# Designing a minibinder against a Chloroflexota aspartic protease

A phenylalanine lies on a surface strand of this clan AA aspartic protease from a Chloroflexota bacterium. With the proline and valine just before it, it forms a nonpolar stretch in a site otherwise rich in arginines. A 64-residue minibinder, made of a short strand and two helices, was modelled against this site, and a script tried substitutions step by step on the best design so far, the incumbent. All structures and binding effects described here came from computation, not from measurement.

Target sequence: MIRGRVNQRLEPVVSVSILDDYDTEHSFEFILDTGFSGHLTLPSDVINRLGLRYSGQRAVATADGFAHNVDVFTARVLLHESWRPVFVIRLDSFPLLGMRSLLGCRLSMNVHAGGRVVVEEMF

Starting binder sequence: DNLDDGPTLKQLRELMKEEPRIMKKQLDEAIKNGNPKKAKRLAKIYRLHMDDLWEDYEEELEKQ

Modelled complex:
């Protein structure tokens, strides 16, 4: 189960654990973004600190409408009480948690500042 | 956000190798700790994610 709160900007924020390259667990806050269909984004400094494995580039469409290449890494994250390998897109903004990370879950939130965010397995 | 999370065939094959390796370790641990309920749940999660990876792989092959 993943839990969090809606912040003052009306963003749902949750904490997710990620393993570094020495299998040490680190916890980070993510904005849960239902408009992002991938797993995660992380900024460069976090990716470097965790020593995440580079997995090449992929083309993505950006807000300007042109395709750009972005760097992709892999990480092991705690989802549904289990460690899973996921793709991490390098993006130098606040970390995003995407819909692919929520596969098989029910997302519930009270949309107001301080409202609860709950992500539960449906299994 | 306009991020398109369409991984390459190489990236998908990498994750398709990693999922079983990581899941097997956790399944073995759940069984060793006498938690068959957790092991059953982990097996369901594994199938869900592998099916999703295979669907993505098939879609990406059709683009080739």
């Amino acid at each position: 189960m993943i839990r969090g709160r809606v912040n003052q900007r009306l963003e749902p924020v949750v904490s997710v654990s990620i393993l570094d390259d020495y299998d040490t667990e680190h916890s980070f806050e993510f904005i849960l973004d239902t408009g992002f269909s991938g797993h995660l984004t992380l900024p460069s400094d976090v990716i470097n600190r965790l020593g995440l494995r580079y997995s090449g580039q992929r083309a993505v469409a950006t807000a300007d409408g042109f395709a750009h290449n972005v760097d992709v890494f892999t990480a092991r994250v705690l989802l549904h009480e289990s460690w899973r390998p996921v793709f991490v897109i390098r993006l130098d903004s606040f970390p995003l948690l995407g819909m692919r990370s929520l596969l098989g879950c029910r997302l519930s939130m009270n949309v107001h500042a301080g409202g609860r965010v709950v992500v539960e397995e449906m299994f | 956000d306009n991020l398109d999370d369409g991984p390459t065939l190489k990236q998908l094959r990498e994750l398709m190798k990693e999922e079983p390796r990581i899941m097997k370790k956790q399944l073995d641990e759940a069984i060793k700790n006498g938690n068959p309920k957790k092991a059953k749940r982990l097996a369901k999660i594994y199938r869900l994610h592998m099916d999703d990876l295979w669907e993505d792989y098939e879609e990406e092959l059709e683009k080739q």

At the start, the binder's first helix lay along target residues Trp83 to Phe87, while its second helix reached target Glu81, Arg100, Leu103 and Glu121. Every substitution below was made in the binder.

Step 1. Ile22→Met + Ile45→Gln was predicted to be highly advantageous. In the first helix, Met22 kept the isoleucine's packing against target Arg76, Trp83 and Pro85 and also reached Arg84. In the second, Ile45 had only grazed target Glu121, whereas Gln45 hydrogen-bonded to Ser82 and Glu121 and rested against Phe123. A flexible nonpolar chain and an amide among polar neighbours both plausibly helped, though their shares could not be separated. The pair was carried forward.

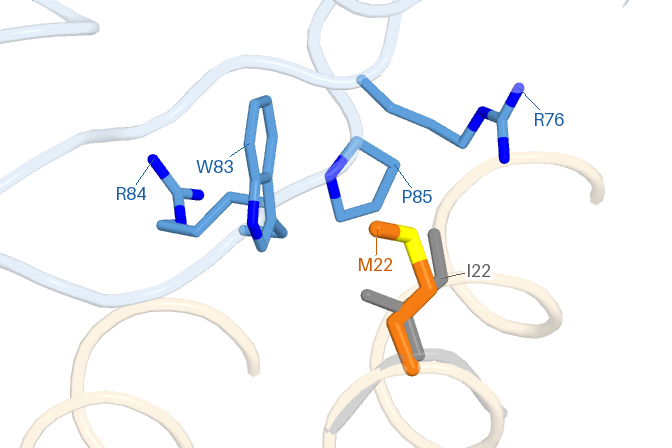
Ile22→Met beside target Arg76, Trp83, Arg84 and Pro85, with the old side chain gray, the new one orange and the target residues blue. In every panel, a dashed line is a polar contact in that particular model; the discussion ignores those that don't recur across predictions.

Step 2. With Leu15→Ala + Glu19→Asp, predicted affinity fell sharply. Leu15, in the first helix, had covered target Pro85, Val86 and Phe87, and nearby Glu19 had formed a salt bridge with target Arg84. The variant could not be placed reliably on the target, perhaps because the shorter side chains fell short of those partners.

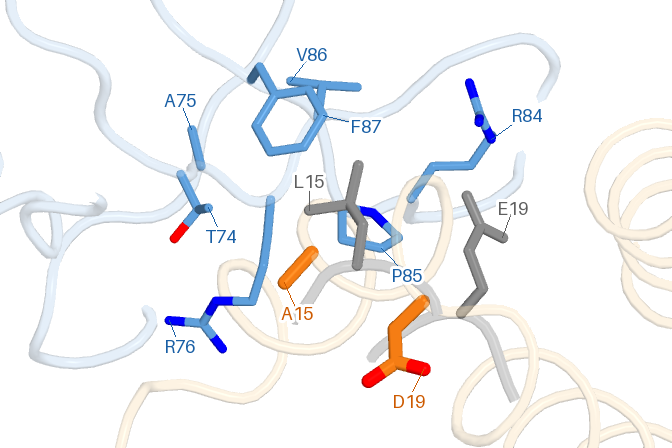
Leu15→Ala + Glu19→Asp, laid onto the earlier design's pose, near target Arg84, Pro85, Val86 and Phe87.

Step 3. Leu12→Val + Lys44→Arg was predicted to be damaging. Binder position 12 still only brushed target Phe87, and position 44 still lay against target Phe123. Elsewhere, binder Glu14 lost a salt bridge to target Arg53 while the second helix gained some packing, so the contacts offered no clear explanation.

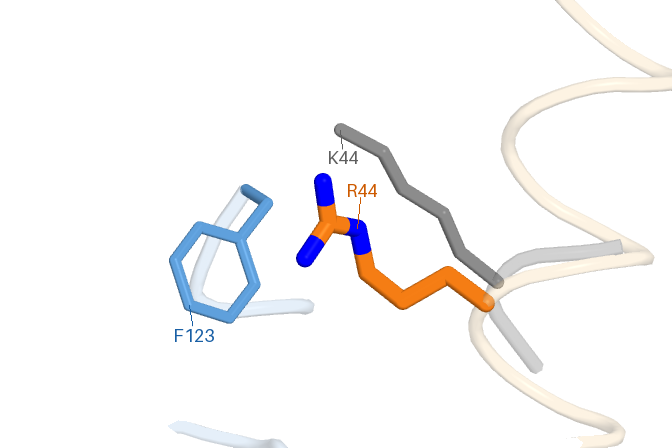
Lys44→Arg beside target Phe123.

Step 4. Leu15→Gln + Lys44→Arg brought a large fall in predicted affinity. No dependable binding geometry emerged. Since Arg44 had left the complex in place in step 3, the likelier cause was Gln15, which put a polar amide where leucine had covered the target's nonpolar Pro85 to Phe87 stretch.

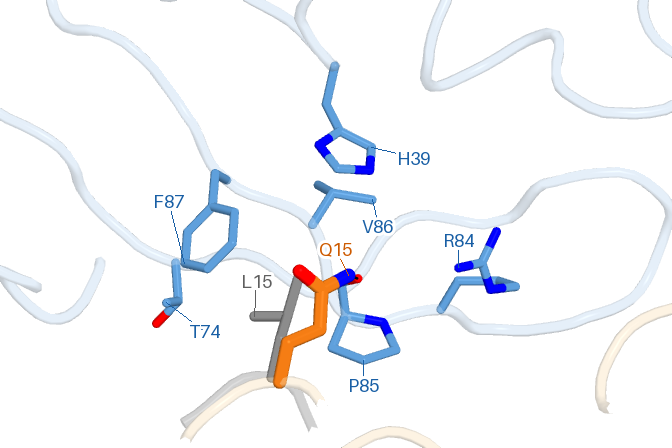
Leu15→Gln with target residues including Pro85, Val86 and Phe87.

Step 5. The pair Leu3→Ala + Arg41→Tyr was predicted to be severely damaging. Leu3, on the binder's strand, had made only glancing contact with target Ala59 and Ala61, but Arg41, in the second helix, had formed salt bridges with target Glu81 and Glu121. Removing that positive charge may explain why the variant's position was left uncertain.

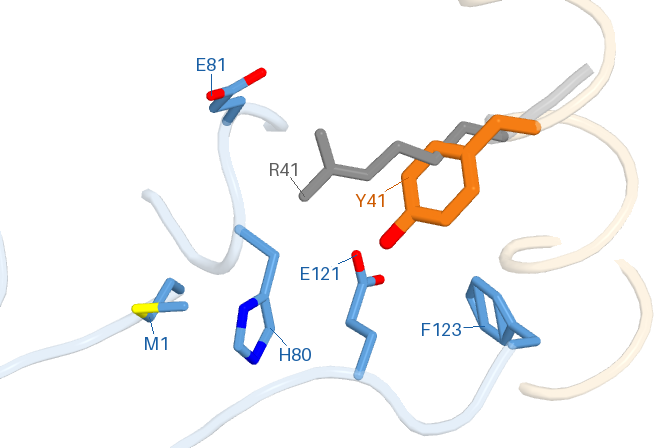
Arg41→Tyr, laid onto the earlier design's pose, near target His80, Glu81 and Glu121.

Step 6. After Glu19→Gly + Leu48→His, predicted affinity fell steeply. Gly19 gave up the salt bridge to target Arg84, and His48 leaned on target Phe123 where leucine had met Leu103. Binder His49 also lost its hydrogen bond to target Arg84, and binder Asp52 its salt bridge to target Arg100. Glycine tends to loosen helices and histidine is a more polar partner for a leucine, so either could have contributed.

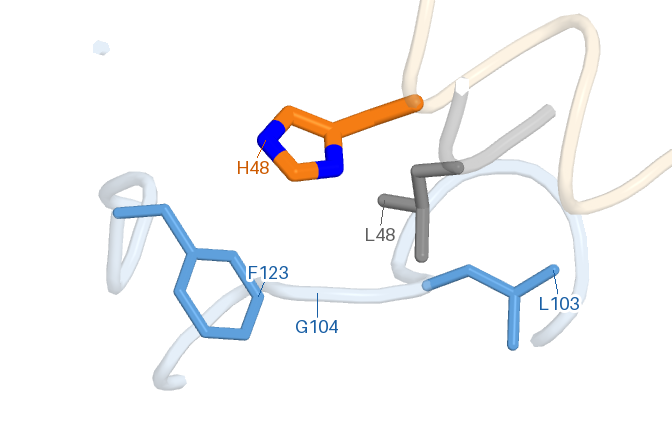
Leu48→His beside target Leu103, Gly104 and Phe123.

Step 7. Glu18→Val + Arg41→Tyr was predicted to be very damaging. Binder Glu18 had rested on target Pro85, but the variant had no trustworthy placement from which to read new contacts. The substitution shared with step 5 cast suspicion on the loss of Arg41, although valine also suits a helix poorly.

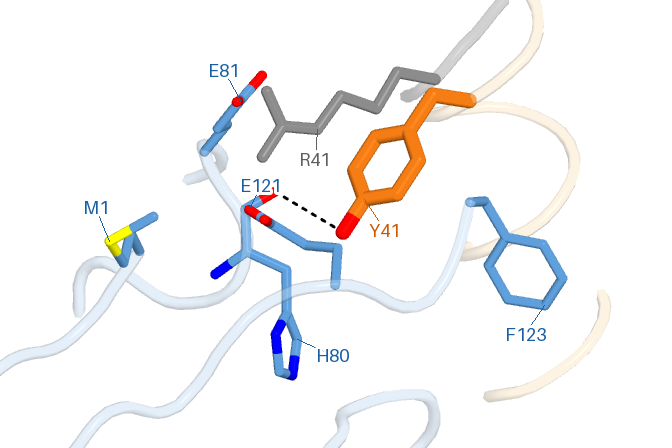
Arg41→Tyr among target Met1, His80, Glu81, Glu121 and Phe123.

Step 8. With Met22→Gln + Arg41→Ile, predicted affinity fell far below the incumbent's. The binder found no well-defined seat. Isoleucine could not replace the arginine's salt bridges to target Glu81 and Glu121, and glutamine offered target Trp83 and Pro85 a more polar surface than methionine had. Either change might have been enough.

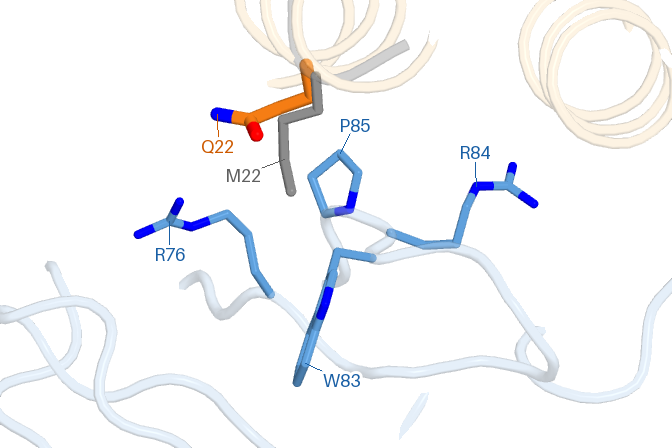
Met22→Gln beside target Arg76, Trp83, Arg84 and Pro85.

Step 9. Gln26→Phe + Gln45→Met was predicted to be strongly damaging. Gln26 had hydrogen-bonded to the backbone of target Trp83, and Gln45 to target Ser82 and Glu121. Neither replacement could reproduce an amide's bonding, a possible reason that no convincing complex emerged.

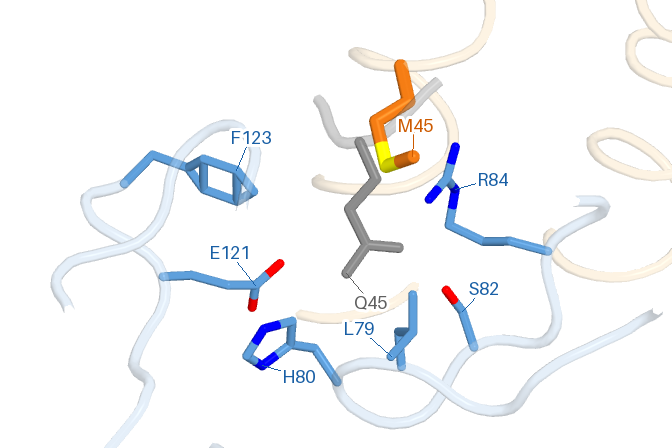
Gln45→Met, laid onto the earlier design's pose, near target Ser82, Glu121 and Phe123.

Step 10. Under Leu15→Ile + Glu19→Arg, predicted affinity fell heavily. The binding arrangement was unresolved. Arg19 would have faced target Arg84 with a like charge, and isoleucine, though nonpolar, branches closer to the backbone than leucine and may have fitted target Pro85 to Phe87 less well.

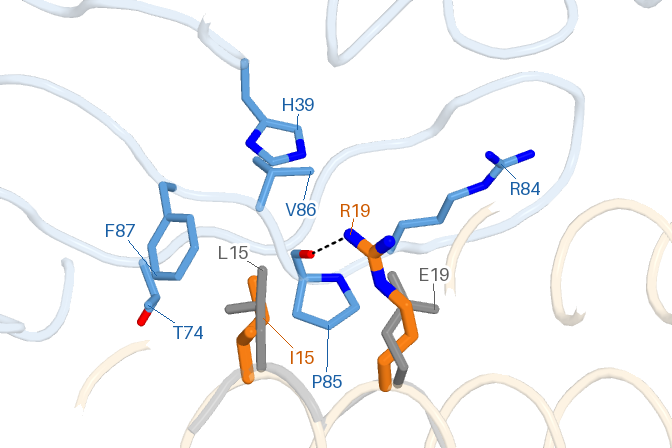
Leu15→Ile + Glu19→Arg near target Arg84, Pro85, Val86 and Phe87.

Step 11. With Asp1→Asn + Asp5→Phe, predicted affinity rose. On the binder's strand, Asp5 had scarcely reached target Ala59. Phe5 nestled among target Gly38, Arg58, Val60, Val72, Phe87 and Ile89 and made a backbone hydrogen bond to Ser37. Binder Asn2 and Leu3 also gained backbone pairing with target Ala63 and Gly35 respectively, although binder Gln11 lost its bond to target Gln57. Asn1 made only light contact, so burial of the ring in a largely nonpolar pocket seemed the likelier cause, though it was not tested alone. Both substitutions entered the incumbent.

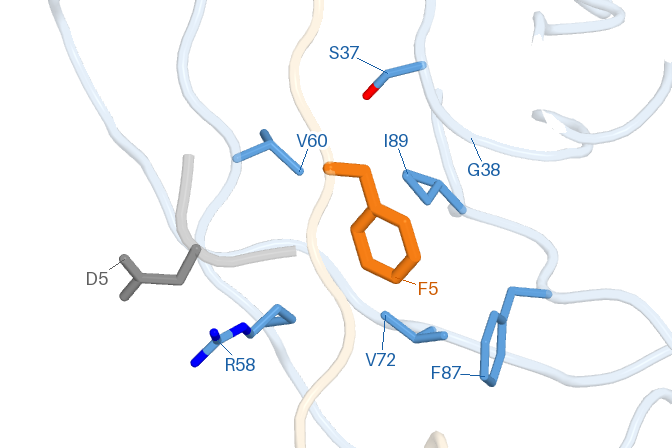
Asp5→Phe, with the old binder laid onto the new pose, among target Ser37, Val60, Val72, Phe87 and Ile89.

Step 12. Thr8→Ser + Lys38→Arg was predicted to be advantageous. Ser8, in the loop before the first helix, lay against target Arg58 as threonine had, and Arg38 kept the lysine's hydrogen bond to the backbone of target Glu81. Binder Pro7 gained contact with target Arg100 while some packing was lost elsewhere, which left the gain without an obvious cause. This variant became the incumbent.

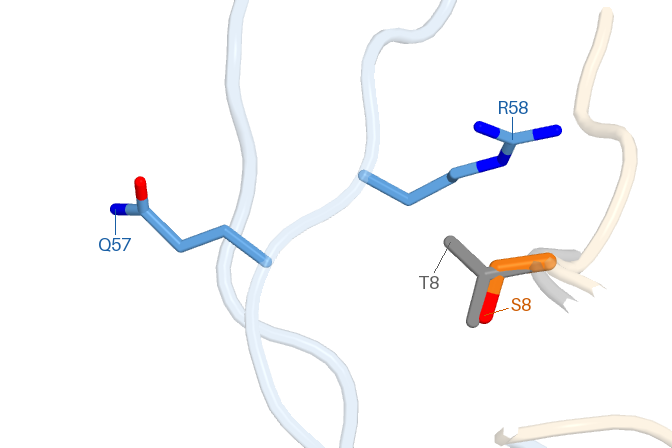
Thr8→Ser beside target Gln57 and Arg58.

Step 13. Pro7→Phe + Ser8→Arg caused a steep fall in predicted affinity. These loop positions had touched target Phe87, Arg100 and Arg58, and the variant could not be positioned with confidence. Losing proline may have relaxed the loop, and the new arginine may have been repelled by target Arg58.

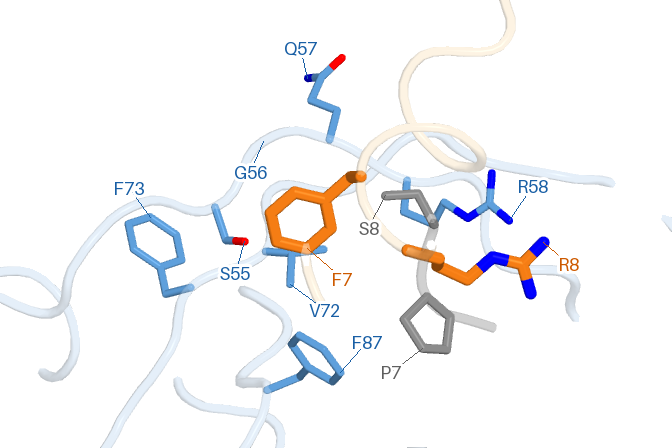
Pro7→Phe + Ser8→Arg, laid onto the earlier design's pose, near target Gln57, Arg58, Val72 and Phe87.

Step 14. Pro36→Glu + Asp56→Ser was predicted to be tolerated, with little change either way. Binder position 36 had no lasting target contact before or after. Ser56 replaced a salt bridge to target Arg100 with a hydrogen bond, suggesting that a neutral polar group could serve there. The incumbent was retained.

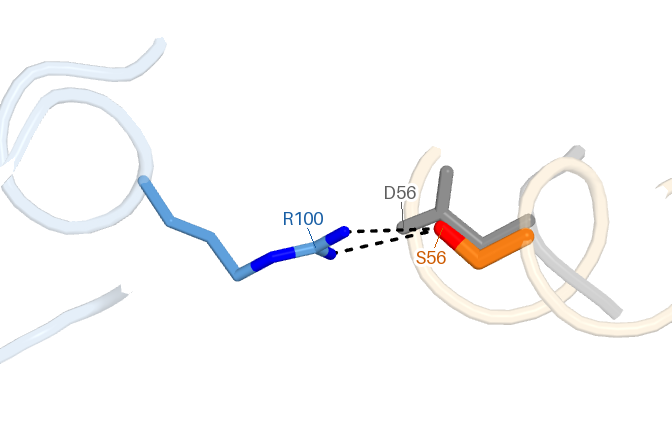
Asp56→Ser beside target Arg100.

Step 15. Following Leu3→Phe + Phe5→Tyr, predicted affinity fell. Phe3 lay on target Ala61 without the leucine's backbone bonds to Gly35 and Ser37, and Tyr5 sat outside the pocket, against target Ala59, Val60 and Ala61. Binder Asn2 and Asp4 lost their backbone pairing too. The larger side chains together appeared to have displaced the strand.

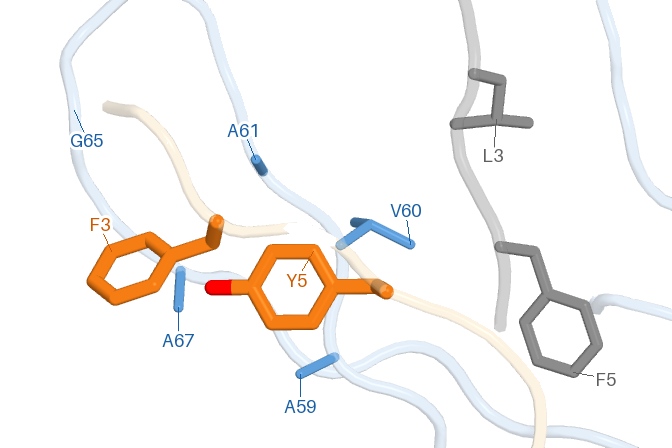
Leu3→Phe + Phe5→Tyr, with the old binder laid onto the new pose, near target Ala59, Val60 and Ala61.

Step 16. Met22→Gln + Glu60→Ser was predicted to be highly damaging. As in step 8, a variant carrying Gln22 lacked a reliable placement, consistent with a preference for nonpolar packing on target Trp83 and Pro85. However, binder Glu60 had formed a salt bridge with target Arg58, and its removal may also have mattered.

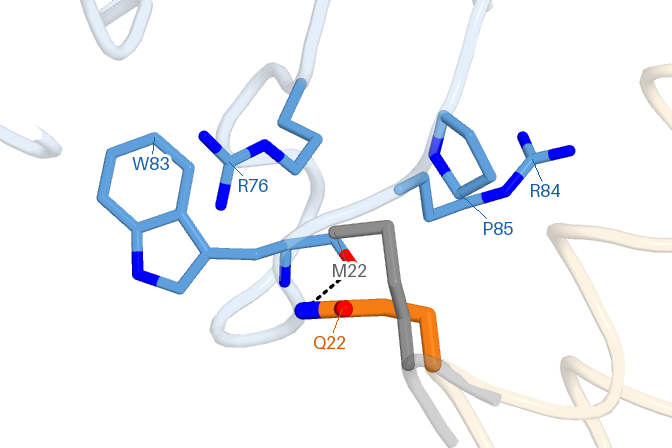
Met22→Gln with target Arg76, Trp83, Arg84 and Pro85.

Step 17. With Leu15→Arg + Arg38→Tyr, predicted affinity fell a long way. No clear bound arrangement was found. Arg15 would have brought a charge onto the target's nonpolar Pro85 to Phe87 stretch, while Tyr38 may have been unable to keep the bond to the backbone of target Glu81.

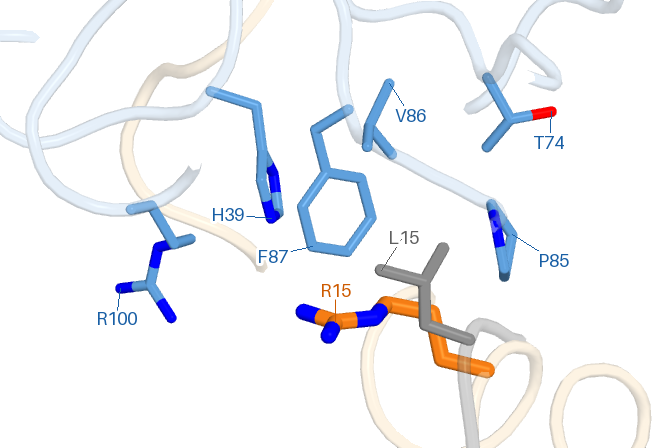
Leu15→Arg, laid onto the earlier design's pose, near target Pro85, Val86, Phe87 and Arg100.

Step 18. Phe5→Tyr + Arg41→Tyr was predicted to be severely damaging. This time Tyr5 stayed in the pocket with most of the phenylalanine's contacts. Tyr41 touched target Glu81 and hydrogen-bonded to Glu121, but the arginine's salt bridges and its bond to the His80 backbone were gone. Binder Gln45 also lost its bonds to target His80 and Ser82. These losses pointed toward position 41, without clearing Tyr5.

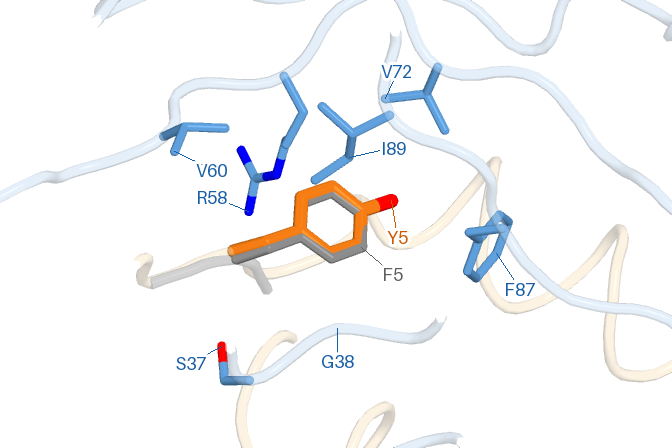
Phe5→Tyr among target Ser37, Arg58, Val60, Val72, Phe87 and Ile89.

The best design overall was the incumbent from step 12, with a predicted affinity far above the starting binder's and a confidently modelled interface. It carried Asp1→Asn + Asp5→Phe + Thr8→Ser + Ile22→Met + Lys38→Arg + Ile45→Gln.

Final binder sequence: NNLDFGPSLKQLRELMKEEPRMMKKQLDEAIKNGNPKRAKRLAKQYRLHMDDLWEDYEEELEKQ

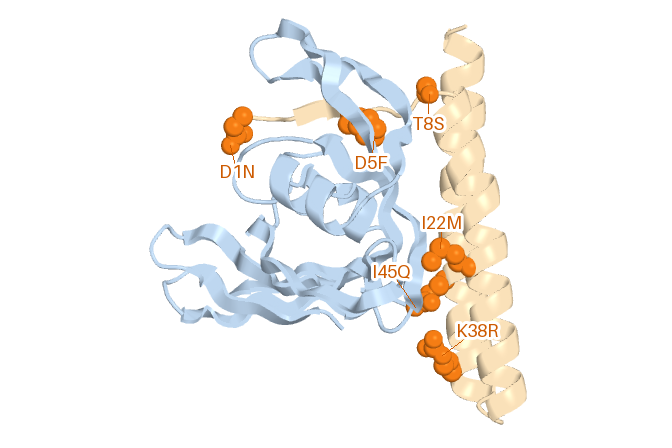
The whole final complex, with the target pale blue, the binder pale orange and the side chains that differ from the start as orange spheres.

Because substitutions always came in pairs, the preferences of single positions remained inferences. The predictions favored a binder strand whose residues 2 to 4 paired with the target backbone at Gly35, Ser37, Ala61 and Ala63, with binder Phe5 filling the pocket lined by target Val60, Val72, Phe87 and Ile89. In the first helix they favored nonpolar Leu15 and Met22 over target Trp83 to Phe87, and an amide at position 26 to bond with that strand's backbone.

In the second helix, the predictions favored a positive Arg41 facing target Glu81 and Glu121, a hydrogen-bonding Gln45 beside target Ser82 and Glu121, and a nonpolar Leu48 on target Leu103. Acidic side chains met target Arg58 and Arg100, although serine was tolerated at binder position 56. The changes to avoid, on the same evidence, were replacing Leu15, removing the charge at 41, putting glutamine at 22, exchanging Glu19 for a shorter or positive residue, crowding the loop at 7 and 8, and enlarging strand positions 3 and 5 together.